Nanobody variants against an Smr domain-containing protein

The binder covered a mostly helical surface of the target, an Smr domain-containing protein. Two aspartates and an arginine lay beside a nonpolar patch, a strand contributed a tryptophan, and a further helical stretch offered a second tryptophan and a lysine. All complexes were modeled, and all outcomes were predicted from them rather than measured.

Target sequence: MQKVNELNLERGMPEVATAVRRLKDGLVTAKRQGVKAVVVIHGYGSSGVGGAIRGAVQKTLDEDQMRGLVRFWFSGSAWSWKKKEALAICKDLEKFERRIYGNEGVTVVILK

Starting nanobody: EVQLVESGGGVVQPGRSLRLSCAASGFTLRYRSMHWVRQAPGKGLEWIGNIQRDGSTNYNPSLKSLVTISRDDSTNTLYLQMNSLRAEDTAIYYCARAAIGSTSRSIAELKYWGKGTLVTVSS

A model of the two together, with the target as the first chain:
Amino acid sequence: MQKVNELNLERGMPEVATAVRRLKDGLVTAKRQGVKAVVVIHGYGSSGVGGAIRGAVQKTLDEDQMRGLVRFWFSGSAWSWKKKEALAICKDLEKFERRIYGNEGVTVVILK
Amino acid sequence: EVQLVESGGGVVQPGRSLRLSCAASGFTLRYRSMHWVRQAPGKGLEWIGNIQRDGSTNYNPSLKSLVTISRDDSTNTLYLQMNSLRAEDTAIYYCARAAIGSTSRSIAELKYWGKGTLVTVSS
């Protein structure tokens, strides 16, 4: 059983509402599969859609309704100070460090 | 929409006490670790303390005897009580919300901030 899922929300350049729906569906699916962590790929920066999807993903993850599903989340840019706590729950995230470290285009979600 | 609105700032004489309020809307305040942070003129951000979901509090050691953080769940309001104010306590005071599940005391992990309320300690 895979302990980490990747979820690419920028593929196909979707509207923000579609990306948010895919986020929620992907997290529910990962929870049902017994997955402990999801690496959400959304992009970032001033170049349009990536930035808007990033903002909506992080806002959605931090809504009160998500507290039953999301243990915690962090931007890839926060890896250096979040990795100890994350790896204590999901050691397999170590295999994704190159994709996460310093990468504002990625958000890591640790599931309950 | 998540909002944090600080109030209660103003000009106060040295040696006096002041209570700041932070009205939260768009989320339930007791679900989060809530923090107070201040920034004195020309200085960086200084963490004051937090109140965690279970009601426990932690304080910056340099301030612990001077401040008390509390909350009122029925009004969704966070408070900062400050005593024995001095000129060096002049600052903009912010309340901030930690992300889901965070127990960190790091300013870098605070995701939502109010606009701040100015406290000026002057005779």
């Amino acid at each position: 059983m895979q302990k980490v899922n990747e979820l690419n929300l920028e593929r196909g350049m979707p509207e923000v509402a579609t990306a948010v729906r895919r986020l929620k569906d992907g997290l529910v699916t990962a929870k049902r599969q017994g997955v402990k962590a999801v690496v959400v790929i959304h992009g970032y920066g001033s170049s349009g859609v990536g930035g808007a999807i990033r903002g909506a993903v992080q806002k959605t993850l931090d809504e009160d309704q998500m507290r039953g599903l999301v243990r915690f989340w962090f931007s890839g840019s926060a890896w250096s100070w979040k990795k100890k706590e994350a790896l204590a729950i999901c050691k397999d995230l170590e295999k994704f460090e190159r994709r996460i470290y310093g990468n504002e285009g990625v958000t890591v979600v640790i599931l309950k | 929409e998540v909002q944090l609105v600080e109030s209660g700032g103003g000009v106060v004489q040295p040696g006096r006490s002041l209570r700041l309020s932070c009205a939260a809307s768009g989320f339930t305040l007791r679900y989060r670790s809530m923090h107070w942070v201040r920034q004195a003129p020309g200085k960086g951000l200084e963490w004051i303390g937090n109140i965690q979901r279970d009601g426990s509090t932690n304080y910056n050691p340099s301030l612990k005897s001077l401040v008390t953080i509390s909350r009122d769940d029925s009004t969704n309001t966070l408070y900062l009580q400050m005593n024995s104010l001095r000129a060096e306590d002049t600052a903009i005071y912010y309340c901030a919300r930690a992300a889901i599940g965070s127990t960190s005391r790091s300013i870098a992990e605070l995701k939502y901030w109010g606009k701040g309320t100015l406290v000026t300690v002057s005779s």

Numbering ran sequentially along each chain, without an antibody scheme. In the binder's CDR1, T28 made a backbone hydrogen bond to target D64, Y31 lay against target D64 and R67, and R32 formed salt bridges with target D62 and D64. In CDR3, R97 paired with target D62, A99 rested on target W73, I100 covered the patch around target M66 and V70, and E109 reached target W81 and K82. Each candidate carried replacements in the binder and was compared with the parent sequence, the best design up to that point.

1. F to K at position 27, T to R at position 28 and I to V at position 100 together ranked far worse. F27 had grazed target D64, and T28 had bonded to it through the backbone. I100 had made a backbone hydrogen bond to target D62 and lain against D62, M66, R67 and V70. Valine may have covered less of that patch, but the candidate could not be placed reliably, and no single replacement could be blamed.

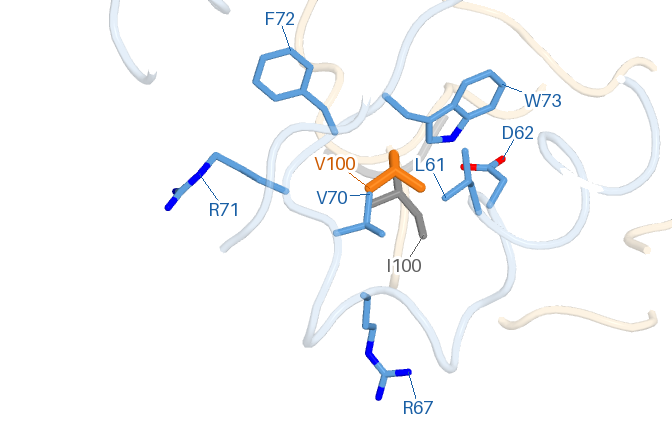
I to V at position 100 is overlaid on the parent's pose, with the old side chain gray, the new one orange, and target residues including D62, R67 and V70 blue. Dashes in these pictures mark polar contacts in a single prediction; only those that persist from model to model count as bonds in the text.

2. R to Y at position 97 came out far behind in the prediction. The arginine had formed a salt bridge with target D62, and with tyrosine no dependable binding arrangement emerged. A neutral ring cannot balance a carboxylate's charge, which suggested that the ion pair mattered.

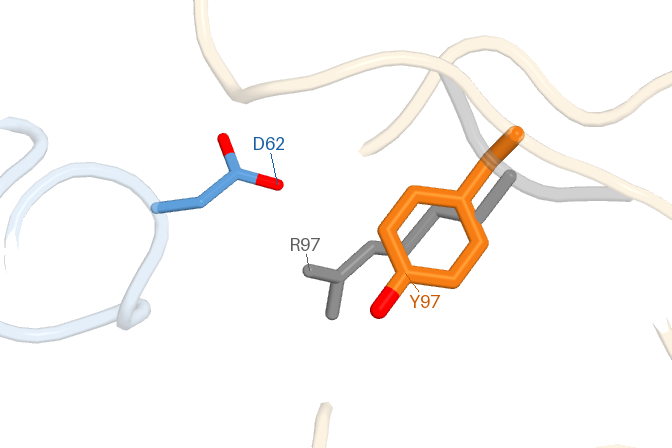
R to Y at position 97 is shown on the parent's pose beside target D62.

3. Combining Y to F at position 31, E to D at position 109 and Y to F at position 112 was strongly disfavored by the calculation. Y31 had hydrogen-bonded to target R67, E109 had hydrogen-bonded to target W81 and paired with K82, and Y112 in CDR3 had brushed target K59 and D62. Removing two hydroxyls and shortening the acid left the pose uncertain, perhaps because polar contacts depend on exact reach.

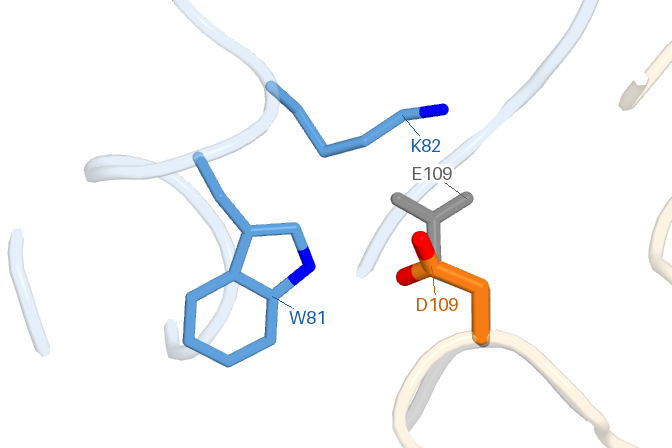
E to D at position 109 is overlaid near target W81 and K82.

4. S to N at position 106 ranked better and was carried forward. This CDR3 serine had made no lasting contact, whereas asparagine just reached target W81. The longer side chain may have extended the interface, although so light a touch explained little.

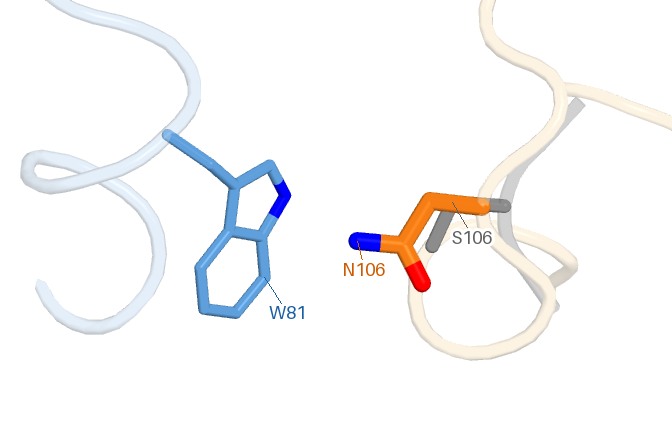
S to N at position 106 appears beside target W81.

5. The candidate with T to Y at position 28, R to N at position 32 and R to N at position 97 fell far behind, with no trustworthy pose. T28 had bonded to target D64, R32 had paired with both target aspartates, and R97 with target D62. Short, neutral asparagines could not preserve those salt bridges, a likely cause, though the tyrosine may also have contributed.

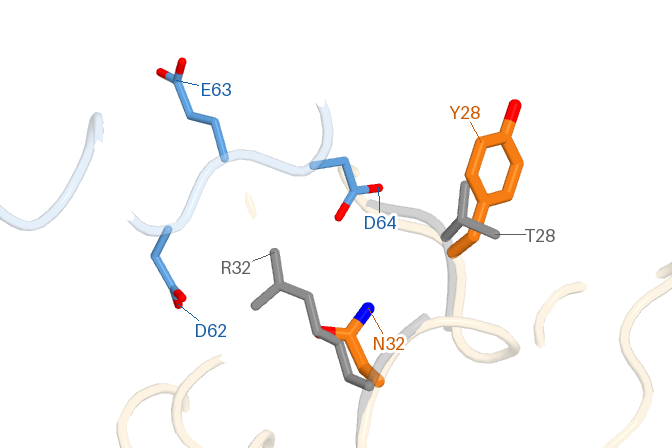
R to N at position 32 and T to Y at position 28 are overlaid near target D62, E63 and D64.

6. R to Y at position 32, A to S at position 99 and I to P at position 100 ranked much worse as a set. They removed a charge facing the target aspartates, added a hydroxyl where alanine had met target W73, and altered a backbone that had bonded to target D62. The complex was unresolved, and any of the three could have been responsible.

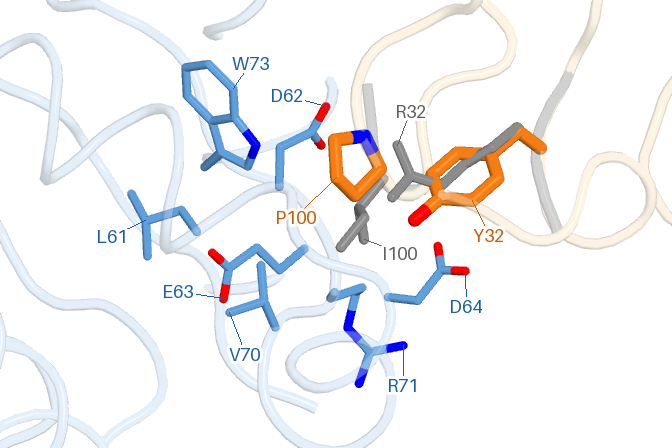
I to P at position 100 and R to Y at position 32 are overlaid among target D62, D64, V70 and W73.

7. K to R at position 111 came out about level with the parent sequence and was not kept. The CDR3 lysine had lacked a steady partner, while arginine lay against target W73. Flat guanidinium groups often sit well on aromatic rings, but this contact alone brought no clear predicted gain.

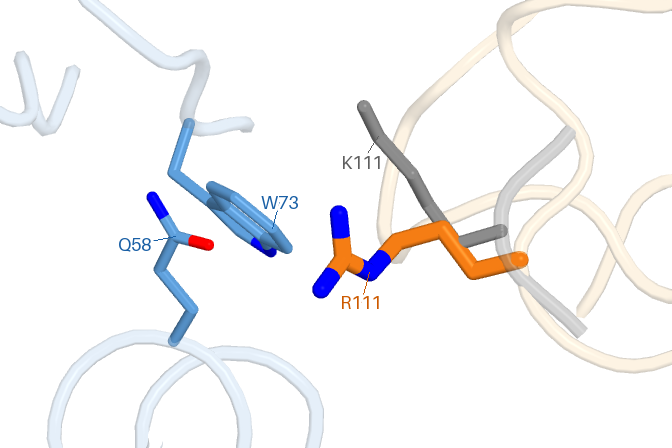
K to R at position 111 is drawn with target Q58 and W73.

8. The calculation heavily disfavored Y to G at position 31, R to Y at position 32 and A to G at position 99 in combination. The glycines stripped away side chains that had met target D64, R67 and W73, and the charge behind R32's salt bridges went too. No reliable placement remained, and the losses could not be separated.

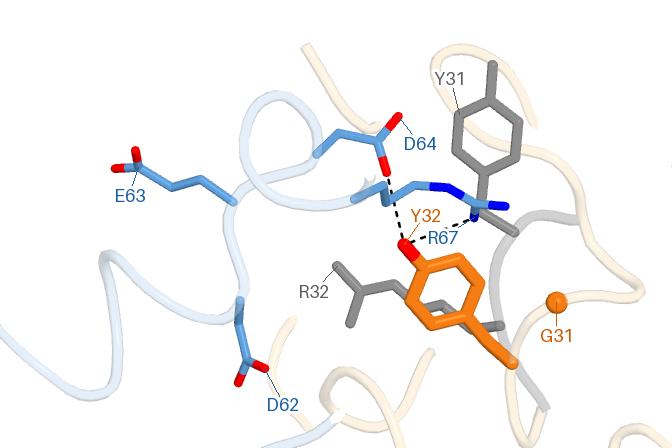
R to Y at position 32 and Y to G at position 31 appear with target D62, E63, D64 and R67.

9. A to G at position 99, on its own, ranked far worse. Alanine had rested on target W73, and with glycine the binder found no convincing pose. Losing one methyl group probably both weakened that contact and loosened CDR3.

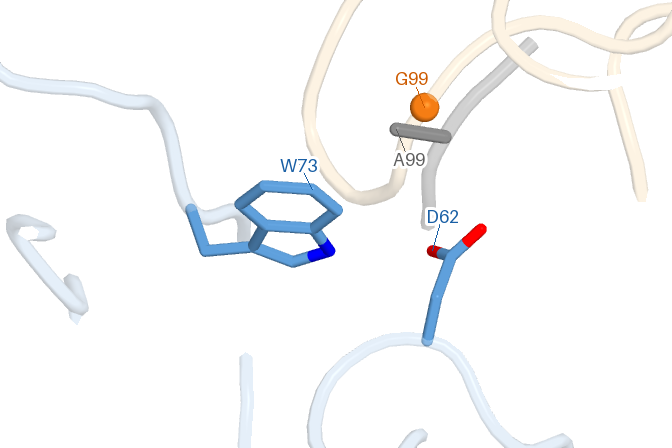
A to G at position 99 is set on the parent's pose near target D62 and W73.

10. E to W at position 109 put the candidate far behind. Glutamate had lain against target W81, hydrogen-bonded to it and formed a salt bridge with target K82. The tryptophan variant could not be positioned with confidence, suggesting that aromatic bulk was no substitute for an acid opposite the lysine.

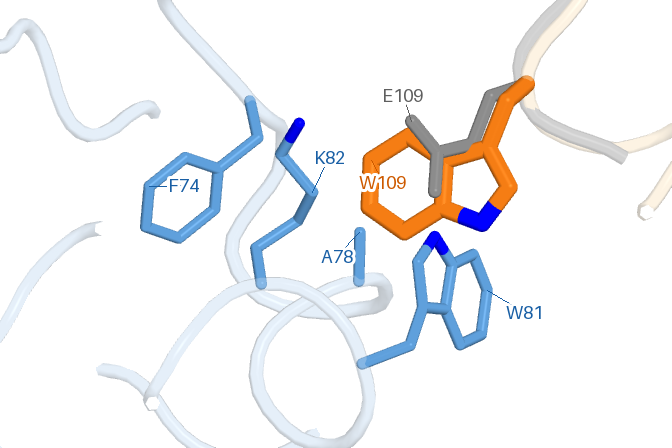
E to W at position 109 is overlaid beside target F74, A78, W81 and K82.

11. Y to K at position 31 was sharply disfavored. Tyrosine had covered target D64 and R67 and hydrogen-bonded to the latter, while lysine yielded no credible complex. The missing ring, a positive charge near the target arginine, or both could have accounted for this.

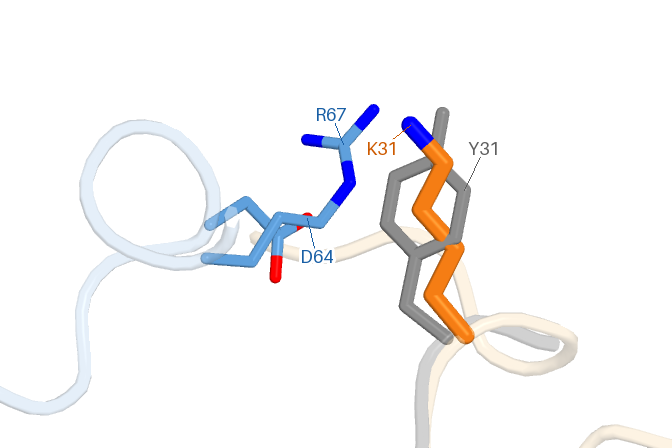
Y to K at position 31 is shown on the parent's pose with target D64 and R67.

12. I to L at position 100, A to K at position 108 and K to R at position 111 came out ahead, and all three CDR3 replacements joined the parent sequence. Leucine kept isoleucine's backbone bond to target D62 and its contacts with D62, M66, R67 and V70. Positions 108 and 111, previously without steady partners, now lay on target W81 and W73 respectively, and binder E109 gained packing against target K82. Fuller coverage of the tryptophans may have helped, but no replacement could be credited individually, and R111 alone had been neutral.

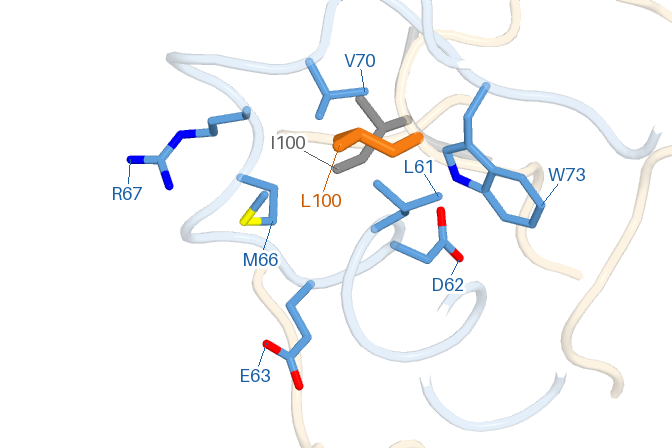
I to L at position 100 is drawn among target D62, M66, R67, V70 and W73.

13. A to P at position 99 was favored by the calculation and retained. Proline met target W73 as alanine had, and binder R32 regained the packing on target D62 seen in earlier designs. The ring plausibly stiffened CDR3 while supplying nonpolar surface, consistent with glycine's poor showing here.

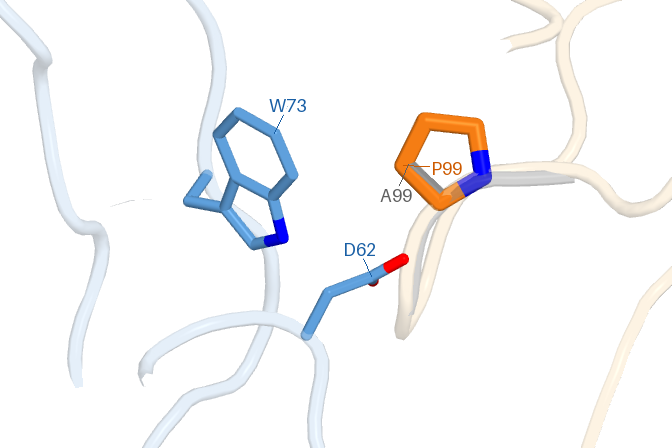
A to P at position 99 appears next to target D62 and W73.

14. L to P at position 100 ranked far worse. Leucine had spanned target D62, M66, R67 and V70 and made a backbone hydrogen bond to D62, whereas proline gave no settled pose. Having no amide hydrogen and less reach, proline probably compromised both the bond and the packing.

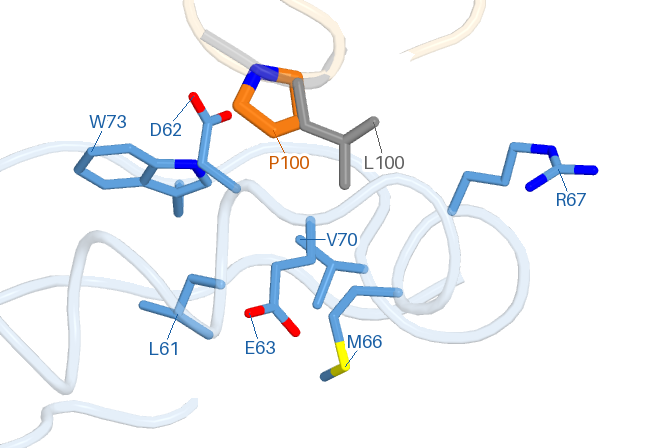
L to P at position 100 is overlaid near target D62, M66, R67 and V70.

15. With R to L at position 32, the candidate trailed by a wide margin in the prediction. Arginine had paired with target D62 and D64, pressed against D62 and hydrogen-bonded to its backbone. Leucine's side chain offered neither charge nor hydrogen-bond donors, which likely explained why no dependable complex emerged.

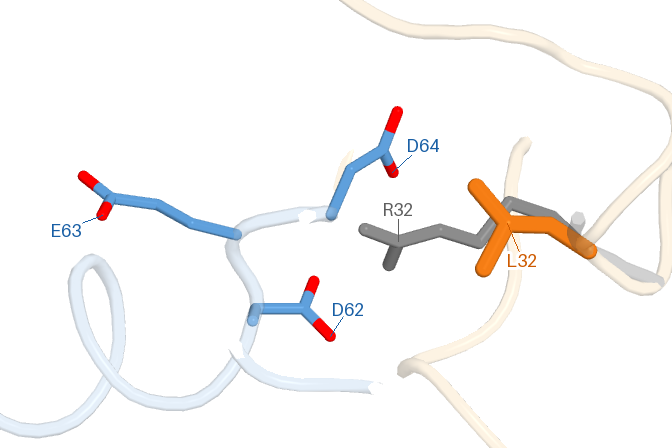
R to L at position 32 is placed on the parent's pose by target D62, E63 and D64.

16. Y to W at position 31 ranked about the same, so tyrosine stayed. Tryptophan still lay against target R67 but lost the hydrogen bond to it and the contact with target D64. Set beside the lysine result, this suggested that an aromatic face mattered more than the hydroxyl.

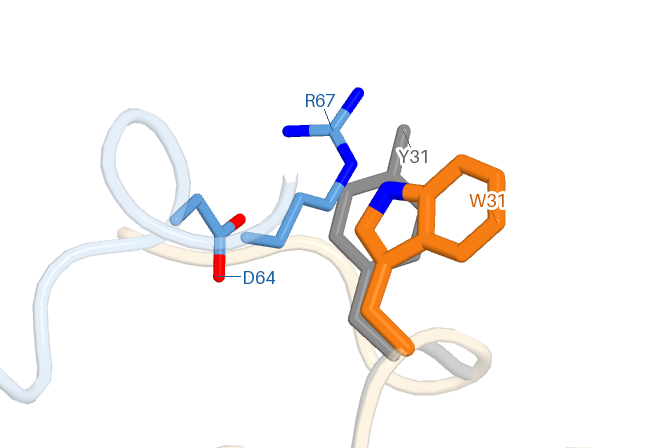
Y to W at position 31 is drawn with target D64 and R67.

17. F to K at position 27, P to Y at position 99 and E to Y at position 109 together came out far behind. F27 had skimmed target D64, P99 had rested on target W73, and E109 had paired with target K82. The new contacts could not be established, though crowding at position 99 and the lost salt bridge were both plausible causes.

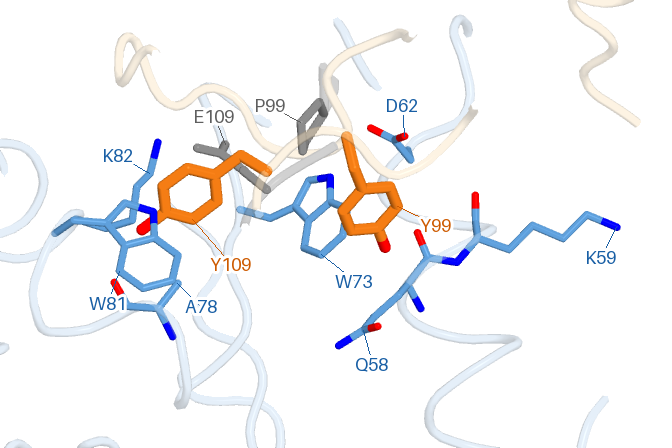
E to Y at position 109 and P to Y at position 99 are overlaid near target D62, W73, W81 and K82.

Candidate 13 was the best design overall, differing from the start by P99, L100, N106, K108 and R111. It ranked far better than the starting nanobody and had a confidently predicted interface, in which N106 lay against target W81 while K108 was no longer among the main contacts.

Final sequence: EVQLVESGGGVVQPGRSLRLSCAASGFTLRYRSMHWVRQAPGKGLEWIGNIQRDGSTNYNPSLKSLVTISRDDSTNTLYLQMNSLRAEDTAIYYCARAPLGSTSRNIKELRYWGKGTLVTVSS

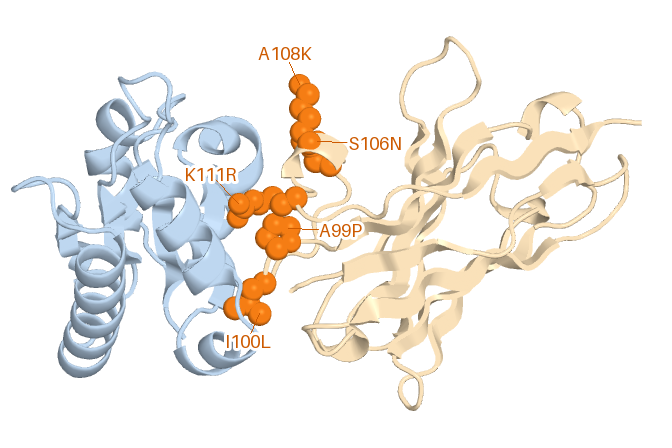
The whole final complex shows the target in pale blue, the binder in pale orange, and side chains that differ from the start as orange spheres.

The predictions favored a binder that met the target's acidic helix with arginines, R32 toward D62 and D64 and R97 toward D62. They also favored an aromatic ring at binder position 31 against target R67, glutamate at 109 opposite target K82, and leucine or isoleucine at 100, covering target M66 and V70 with a backbone able to bond to D62. Position 99 suited a compact nonpolar residue on target W73, with proline ahead of alanine. Asparagine at 106 helped near target W81, while the separate value of K108 and R111 remained unproven. The replacements to avoid, by these calculations, were uncharged residues at 32, 97 or 109, lysine at 31, glycine at 99 and proline at 100.